The target was a bacterial homolog of micrococcal nuclease (thermonuclease), with the sequence: MSATLLCLVIAIGDGDSLSVRCGDRRPKRVRVAAIDAPELRQAFGQRARQNLARLCFRQQARLYALGHDTYGRMLAHVRCGGQNVATAQVRAGLAWVYAPQAGKHPRLEALQAQARQARTGLWSQPRPTAPWDYRRRHKRH

The starting design was an 80-residue minibinder: MEEKLEKILDNLKEDEETLKEFLKFLREIRESLISSGDNSEKTKKLIKEVEKLIIIKEFSQDFNKEDIKRVRQILKKISQ

In silico complex, binder last:
């Protein structure tokens, strides 16, 4: 009963979500664990999506399934082309470490701090808005 | 084994070298359990727990104090 899956990436949602096909014909929606990428309409949202596509689109991905989120997406650690997707997105300044899991990902937190200090990607902005704050501010409508 | 785990915990501020050492330590535990020749259900279960942890940490490329605590619990069960 392995939680590991080898799947073809058939679509990119945003910078932390993708759709895969894992040996059957039903696509699965996947959320990349540990990170939160900017929303598509948010600054750097398209850049984050583009980088995920560069890493994963139409490639075999290795997944470790952690369960499902409240939206029915498979929550997983994702590797594409030998690269950990969460690490790649955070290092590039294209995702935040997911705030509800503060302290659980010390390596990702260190990479985020390095990207912030170097003003890489989204950290080039003077006051970057976290995706969870962006969603909160825009859900009133 | 305990001393090596404490050294890893002391260097928990994550870098690639510390993660490699943690994974190497887990593989050493797995090897020790397999080479013991003990085919008990307890030992087979411990092997599976260590293997699961290795896989999770290889995929996540991260580890934390909860992982150290879990390894400490495994080592305690081995010594019983």
């Amino acid at each position: 009963m392995s939680a590991t899956l080898l799947c073809l990436v058939i679509a990119i949602g945003d910078g932390d979500s993708l759709s895969v096909r894992c040996g059957d014909r039903r696509p699965k929606r996947v959320r990349v664990a540990a990170i939160d990428a900017p929303e598509l309409r948010q600054a750097f949202g398209q850049r984050a999506r583009q980088n995920l596509a560069r890493l994963c689109f139409r490639q075999q991905a290795r997944l470790y399934a952690l369960g499902h989120d409240t939206y029915g997406r498979m929550l997983a650690h994702v590797r594409c082309g030998g690269q950990n997707v969460a690490t790649a997105q955070v290092r590039a300044g294209l995702a935040w470490v997911y705030a509800p899991q503060a302290g659980k990902h010390p390596r990702l937190e260190a990479l985020q701090a390095q990207a912030r200090q170097a003003r890489t990607g989204l950290w080039s902005q003077p006051r970057p808005t976290a995706p969870w704050d962006y969603r909160r501010r825009h859900k009133r409508h | 084994m305990e001393e090596k785990l404490e050294k890893i915990l002391d260097n928990l501020k994550e870098d690639e070298e510390t993660l490699k050492e943690f994974l190497k330590f887990l593989r050493e535990i797995r090897e020790s359990l397999i080479s013991s020749g003990d085919n008990s259900e307890k030992t087979k279960k411990l092997i599976k727990e260590v293997e699961k942890l290795i896989i999770i940490k290889e995929f996540s490329q991260d580890f934390n104090k909860e992982d150290i605590k879990r390894v400490r619990q495994i080592l305690k069960k081995i010594s019983q």

The site had two parts. On the target's strands, the binder's third helix laid Ile55 and Ile56 against Tyr64, Ser60 against His77, and Phe59 among Arg62, Leu63, Tyr64, His77, Arg79 and the loop residue Thr4. Nearby, target residues Lys104 to Leu108 ran from a loop into a helix and met the binder's loop residues Glu14, Gln61, Asp62 and Asn64.

All structures and outcomes here were predicted by a model, and none was tested by experiment. Each design was built on and compared with the template, meaning the best design so far.

The first design changed binder aspartate 62 to asparagine, which shifted predicted binding unfavorably. Asp62 had rested against target His105, Pro106 and Arg107 and hydrogen-bonded to the backbone of Arg107 and Leu108. With asparagine, the binder could not be placed reliably. Backbone NH groups at the start of a helix suit a negative charge, so a neutral amide was probably a poor substitute.

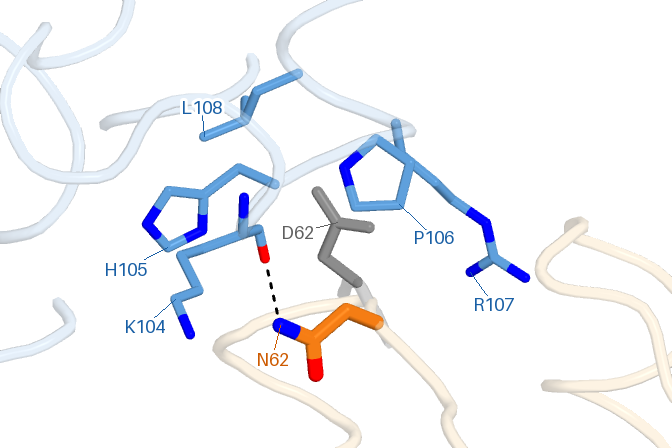
Aspartate 62 to asparagine beside target Lys104 to Leu108, with the old side chain gray, the new one orange and target residues blue. In every panel, a dashed line is a polar contact in that particular model; some don't hold up in repeat predictions, and the text doesn't count them.

Bearing the swap of isoleucine 56 to glutamate, the binder was predicted to bind about as strongly as before. Both side chains lay against target Tyr64, suggesting that the carbon stem of glutamate could stand in for a hydrophobic residue there. The swap was not kept.

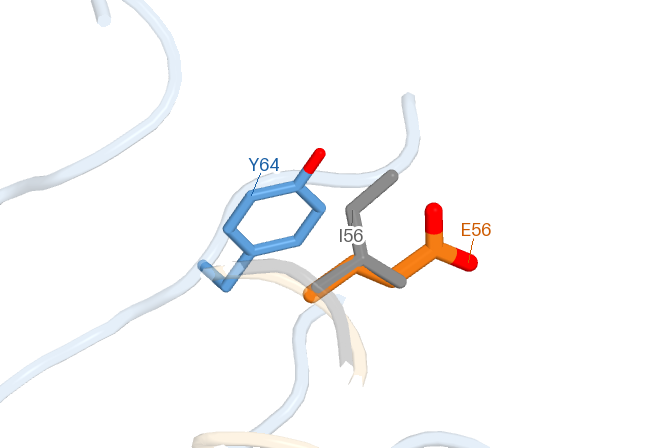
Isoleucine 56 to glutamate beside target Tyr64.

Modeling suggested that, on changing glutamate 14 to aspartate, the binder roughly retained its affinity. Glu14 had touched target Pro106 and Arg107, while the shorter aspartate made no lasting contact. Those contacts therefore seemed to be worth little, and the template stayed as it was.

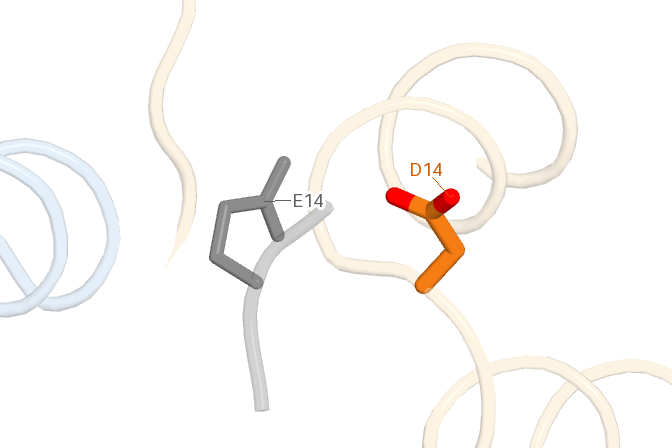
Glutamate 14 to aspartate, with the old binder laid onto the new pose and no target residue near enough to draw.

With phenylalanine 59 to methionine introduced, predicted affinity rose. Met59 met the same target residues as the ring had (Thr4, Arg62, Leu63, Tyr64, His77 and Arg79) and kept the hydrogen bond from its backbone to Asn84. Since the partners were unchanged, the gain may have come from fit, as a flexible chain can settle where a rigid ring cannot. This design became the template.

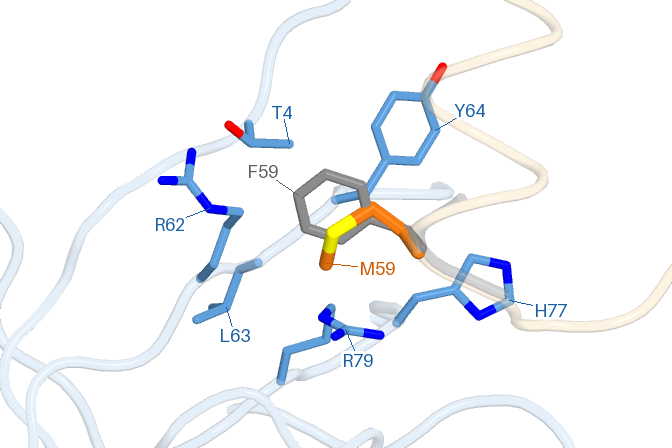
Phenylalanine 59 to methionine among target Thr4, Arg62, Leu63, Tyr64, His77 and Arg79.

Given leucine 5 to phenylalanine together with methionine 59 back to phenylalanine, the model expected greatly diminished binding. No dependable pose emerged. Giving up Met59 on the target's strands probably cost something, but the starting design had docked with Phe59. Leu5, in the binder's first helix, had no stable contact with the target, so any further harm from a ring there was presumably indirect.

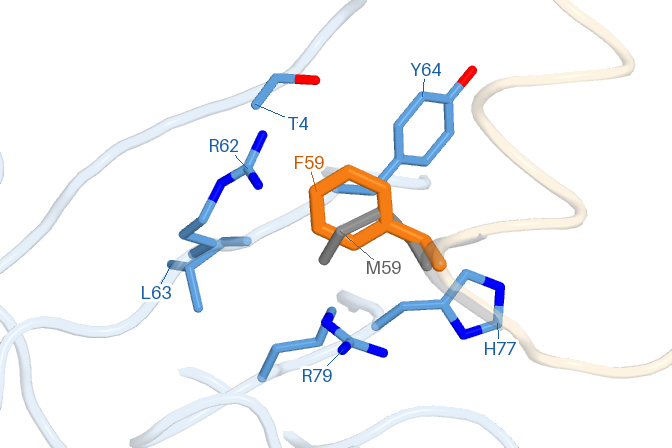
Methionine 59 to phenylalanine among target Thr4, Arg62, Leu63, Tyr64, His77 and Arg79.

Serine 60 to threonine and aspartate 62 to threonine, when placed in the template, shifted predicted binding sharply for the worse. Ser60 had leaned on target His77 and Asp62 had held the backbone of Arg107 and Leu108, but the variant's position was uncertain. Threonine lacks aspartate's charge and is bulkier than serine, so either swap could have contributed.

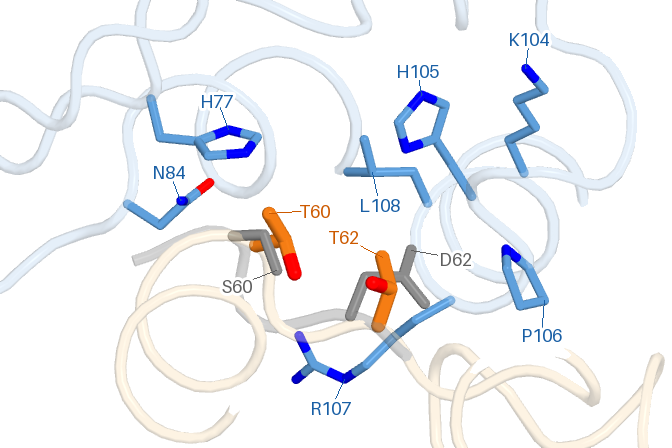
Serine 60 and aspartate 62 each to threonine, laid onto the earlier pose, with target His77, Asn84 and Lys104 to Leu108.

Carrying glutamate 16 to aspartate, the binder bound with essentially unchanged strength in the model. Glu16, in the second helix, had only grazed target Arg107, whereas Asp16 formed a salt bridge with it. Exposed charges give up contact with water when they pair, which may explain why the bridge brought no clear gain. The template kept Glu16.

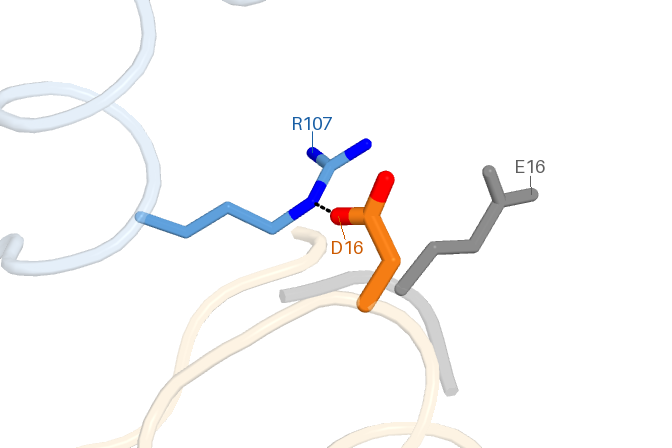
Glutamate 16 to aspartate beside target Arg107.

Modeling indicated that, upon the swap of aspartate 62 to glycine, the binder lost a great deal of affinity. No trustworthy pose remained, and this time the loss belonged to one position alone. Glycine has no side chain to cover target His105 and Pro106 or to bond with the backbone of Arg107 and Leu108, and it may also have loosened the binder's loop.

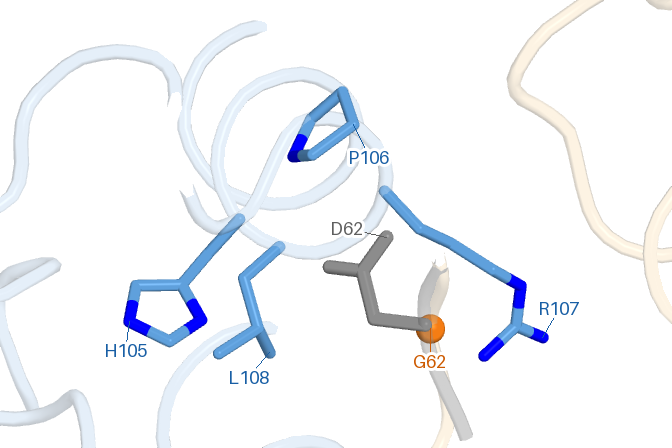
Aspartate 62 to glycine, laid onto the earlier pose, with target His105 to Leu108.

With glutamate 14 to phenylalanine and methionine 59 to serine introduced, computed affinity fell. Position 14 touched target Pro106 both before and after. Ser59 kept target Tyr64, His77 and its backbone bond to Asn84, but no longer reached Thr4, Arg62, Leu63 or Arg79. This lost packing was the likelier cause, although the two swaps were not tried separately.

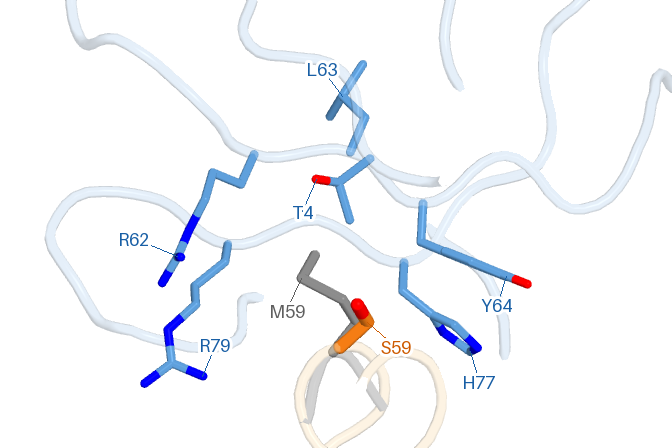
Methionine 59 to serine, with target Thr4, Arg62, Leu63, Tyr64, His77 and Arg79.

Given leucine 12 to tyrosine, the model expected improved binding. Leu12, in a binder loop, had made no persistent contact, while the longer tyrosine just brushed target Pro106. Aromatic rings often pair well with proline, though so light a touch explained the gain only in part. Tyr12 joined Met59 in the template.

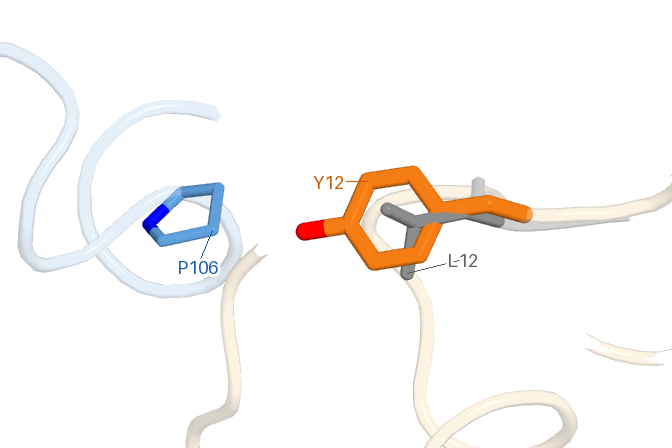
Leucine 12 to tyrosine beside target Pro106.

Leucine 19 to tyrosine, placed in this template, moved predicted binding in the unfavorable direction. Leu19, in the second helix, had scarcely reached target Arg107. Tyr19 packed against that arginine, and binder Glu16 gained a salt bridge to it as well. These added contacts did not account for the decline, and the swap was dropped.

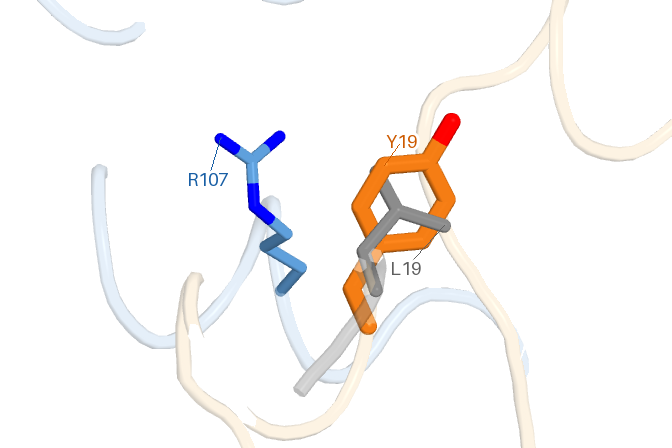
Leucine 19 to tyrosine beside target Arg107.

Bearing isoleucine 56 to glutamate, now alongside Tyr12 and Met59, the binder was predicted to bind more strongly. Position 56 again stayed on target Tyr64, while binder Lys52 lost contact with target Ser2 and binder Glu58 lost its backbone hydrogen bond to target Arg79. The contacts offered no clear reason for the gain. The same swap had been neutral in the starting design, so its value appeared to depend on the rest of the sequence. Glu56 was carried forward.

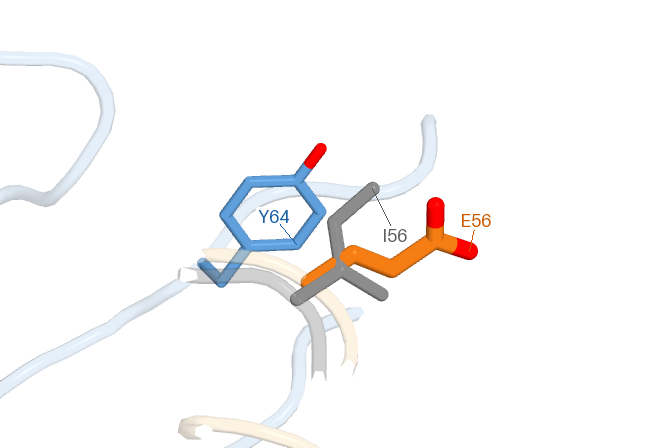
Isoleucine 56 to glutamate against target Tyr64.

Modeling suggested that, with leucine 19 to phenylalanine and aspartate 62 to glutamate, the binder lost much of its affinity. Phe19 pressed more fully on target Arg107 than leucine had, and Glu62 kept all of aspartate's partners, including the backbone of Arg107 and Leu108. The loss was thus not evident from the contacts. The longer acid may have been strained, or the ring at 19 may have fitted badly.

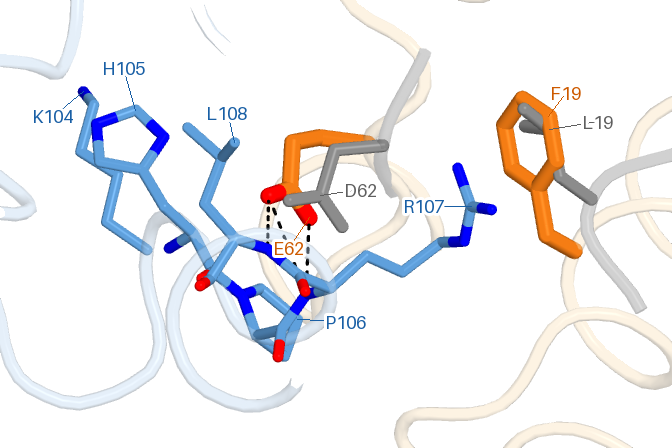
Aspartate 62 to glutamate and leucine 19 to phenylalanine, with target Lys104 to Leu108.

With glutamine 61 to glutamate introduced, predicted affinity held about steady. Glu61 preserved the contact with target Asn84 and the bond from its own backbone to Arg107, and it added salt bridges to Arg79 and Arg107 and a hydrogen bond to Thr87. As at position 16, the cost of drawing a charge out of water may have offset the new pairings. The template kept Gln61.

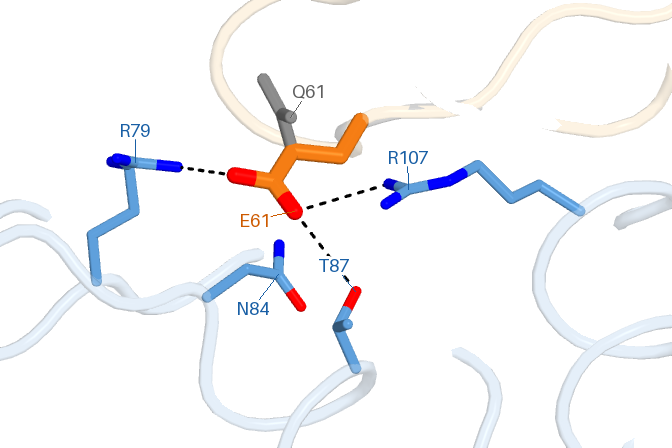
Glutamine 61 to glutamate among target Arg79, Asn84, Thr87 and Arg107.

Given isoleucine 55 to methionine and aspartate 62 to tyrosine, the model expected far weaker binding. In the template, Ile55 had lain against target Met1, Ala3 and Tyr64, and Asp62 against the start of the target helix. The variant could not be docked with confidence. A bulky, neutral ring in place of the small acid was the natural suspect, though a share for Met55 could not be excluded.

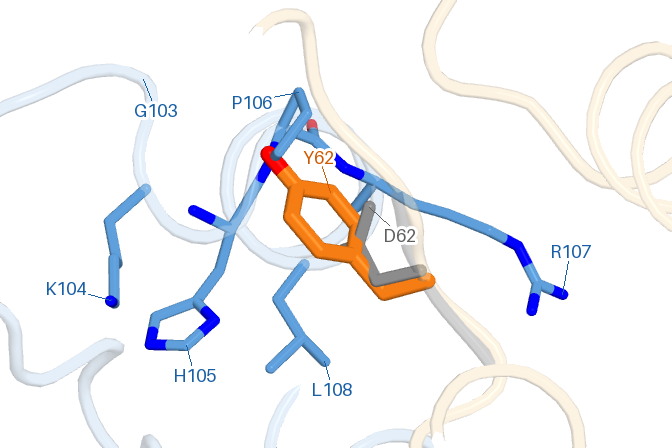
Aspartate 62 to tyrosine, laid onto the earlier pose, with target Gly103 to Leu108.

Glutamate 14 to glycine and leucine 19 to valine, when placed in the template, shifted predicted binding favorably. Glu14 had rested on target Pro106 and Ala110, whereas Gly14 only skimmed these and Arg107. Val19, like leucine, hardly met Arg107. Elsewhere, binder Tyr12 settled onto Pro106 and hydrogen-bonded to the backbone of Arg107, while binder Gln61 lost its backbone bond to that arginine. Smaller side chains may have let the tyrosine move in, but neither swap could be credited alone. Both entered the template.

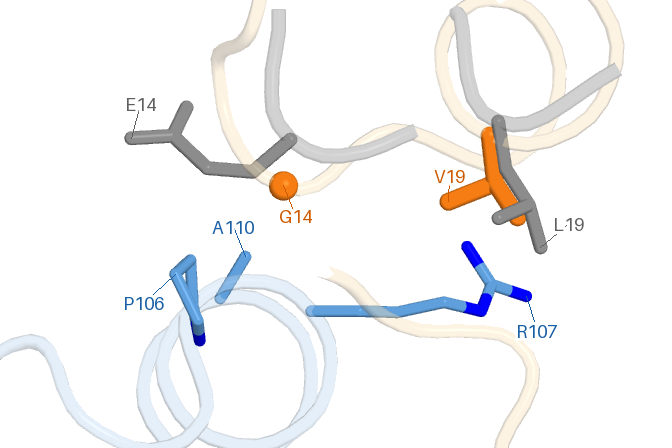
Glutamate 14 to glycine and leucine 19 to valine, with target Pro106, Arg107 and Ala110.

Bearing aspartate 15 to glutamine, the binder was expected to bind less strongly. Either residue at this loop position made only glancing contact with target Arg107, and binder Lys52 regained its contact with target Ser2. Removing a negative charge near the arginine may have weakened a longer-range attraction, but the contacts did not settle the matter. Asp15 stayed.

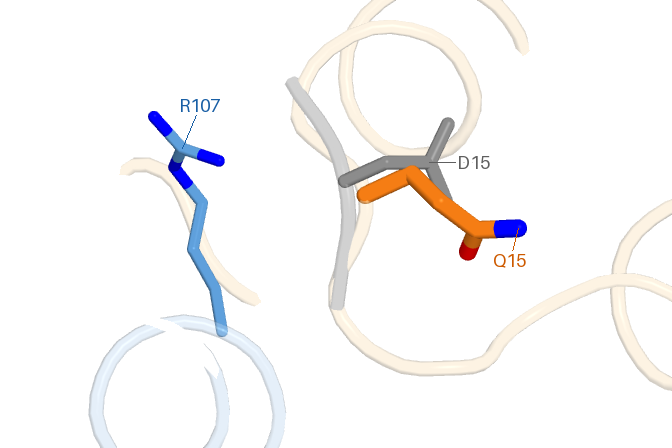
Aspartate 15 to glutamine beside target Arg107.

The best design overall combined leucine 12 to tyrosine, glutamate 14 to glycine, leucine 19 to valine, isoleucine 56 to glutamate and phenylalanine 59 to methionine. Its interface was modeled with confidence, and its predicted binding was far better than that of the start.

Its sequence was: MEEKLEKILDNYKGDEETVKEFLKFLREIRESLISSGDNSEKTKKLIKEVEKLIIEKEMSQDFNKEDIKRVRQILKKISQ

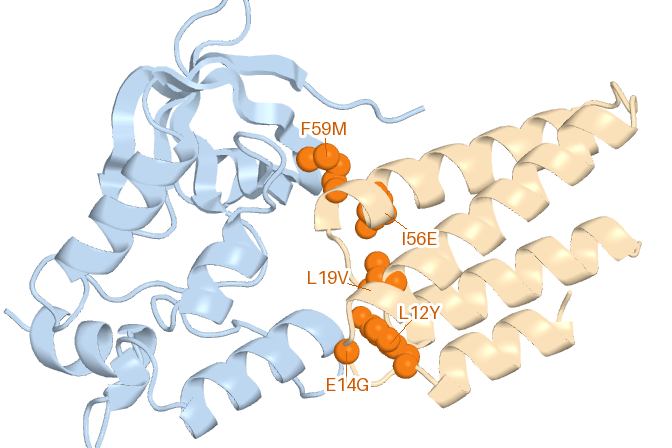
The whole final complex, with the target pale blue, the binder pale orange and the side chains that differ from the start as orange spheres.

The predictions favored a binder with two anchors. One was aspartate at position 62, a short acid facing the backbone of target Arg107 and Leu108. Every design that replaced it fared worse, whether the swap came alone or in a pair. The other was methionine at 59, long, flexible and hydrophobic, spread over the strand surface around target Tyr64 and His77. It outperformed phenylalanine, and a design with serine there covered less of that surface and fell behind.

Around these anchors, the favored binder kept Ile55 and Glu56 on target Tyr64, Ser60 on His77, and Asn64 bonded to the backbone of Lys104. It also set a tyrosine at 12 against target Pro106, accompanied by small residues at 14 and 19 and an aspartate at 15. The predictions argued against aromatic rings at 19, most directly tyrosine, and gave no clear reward for extra salt bridges to target Arg79 or Arg107.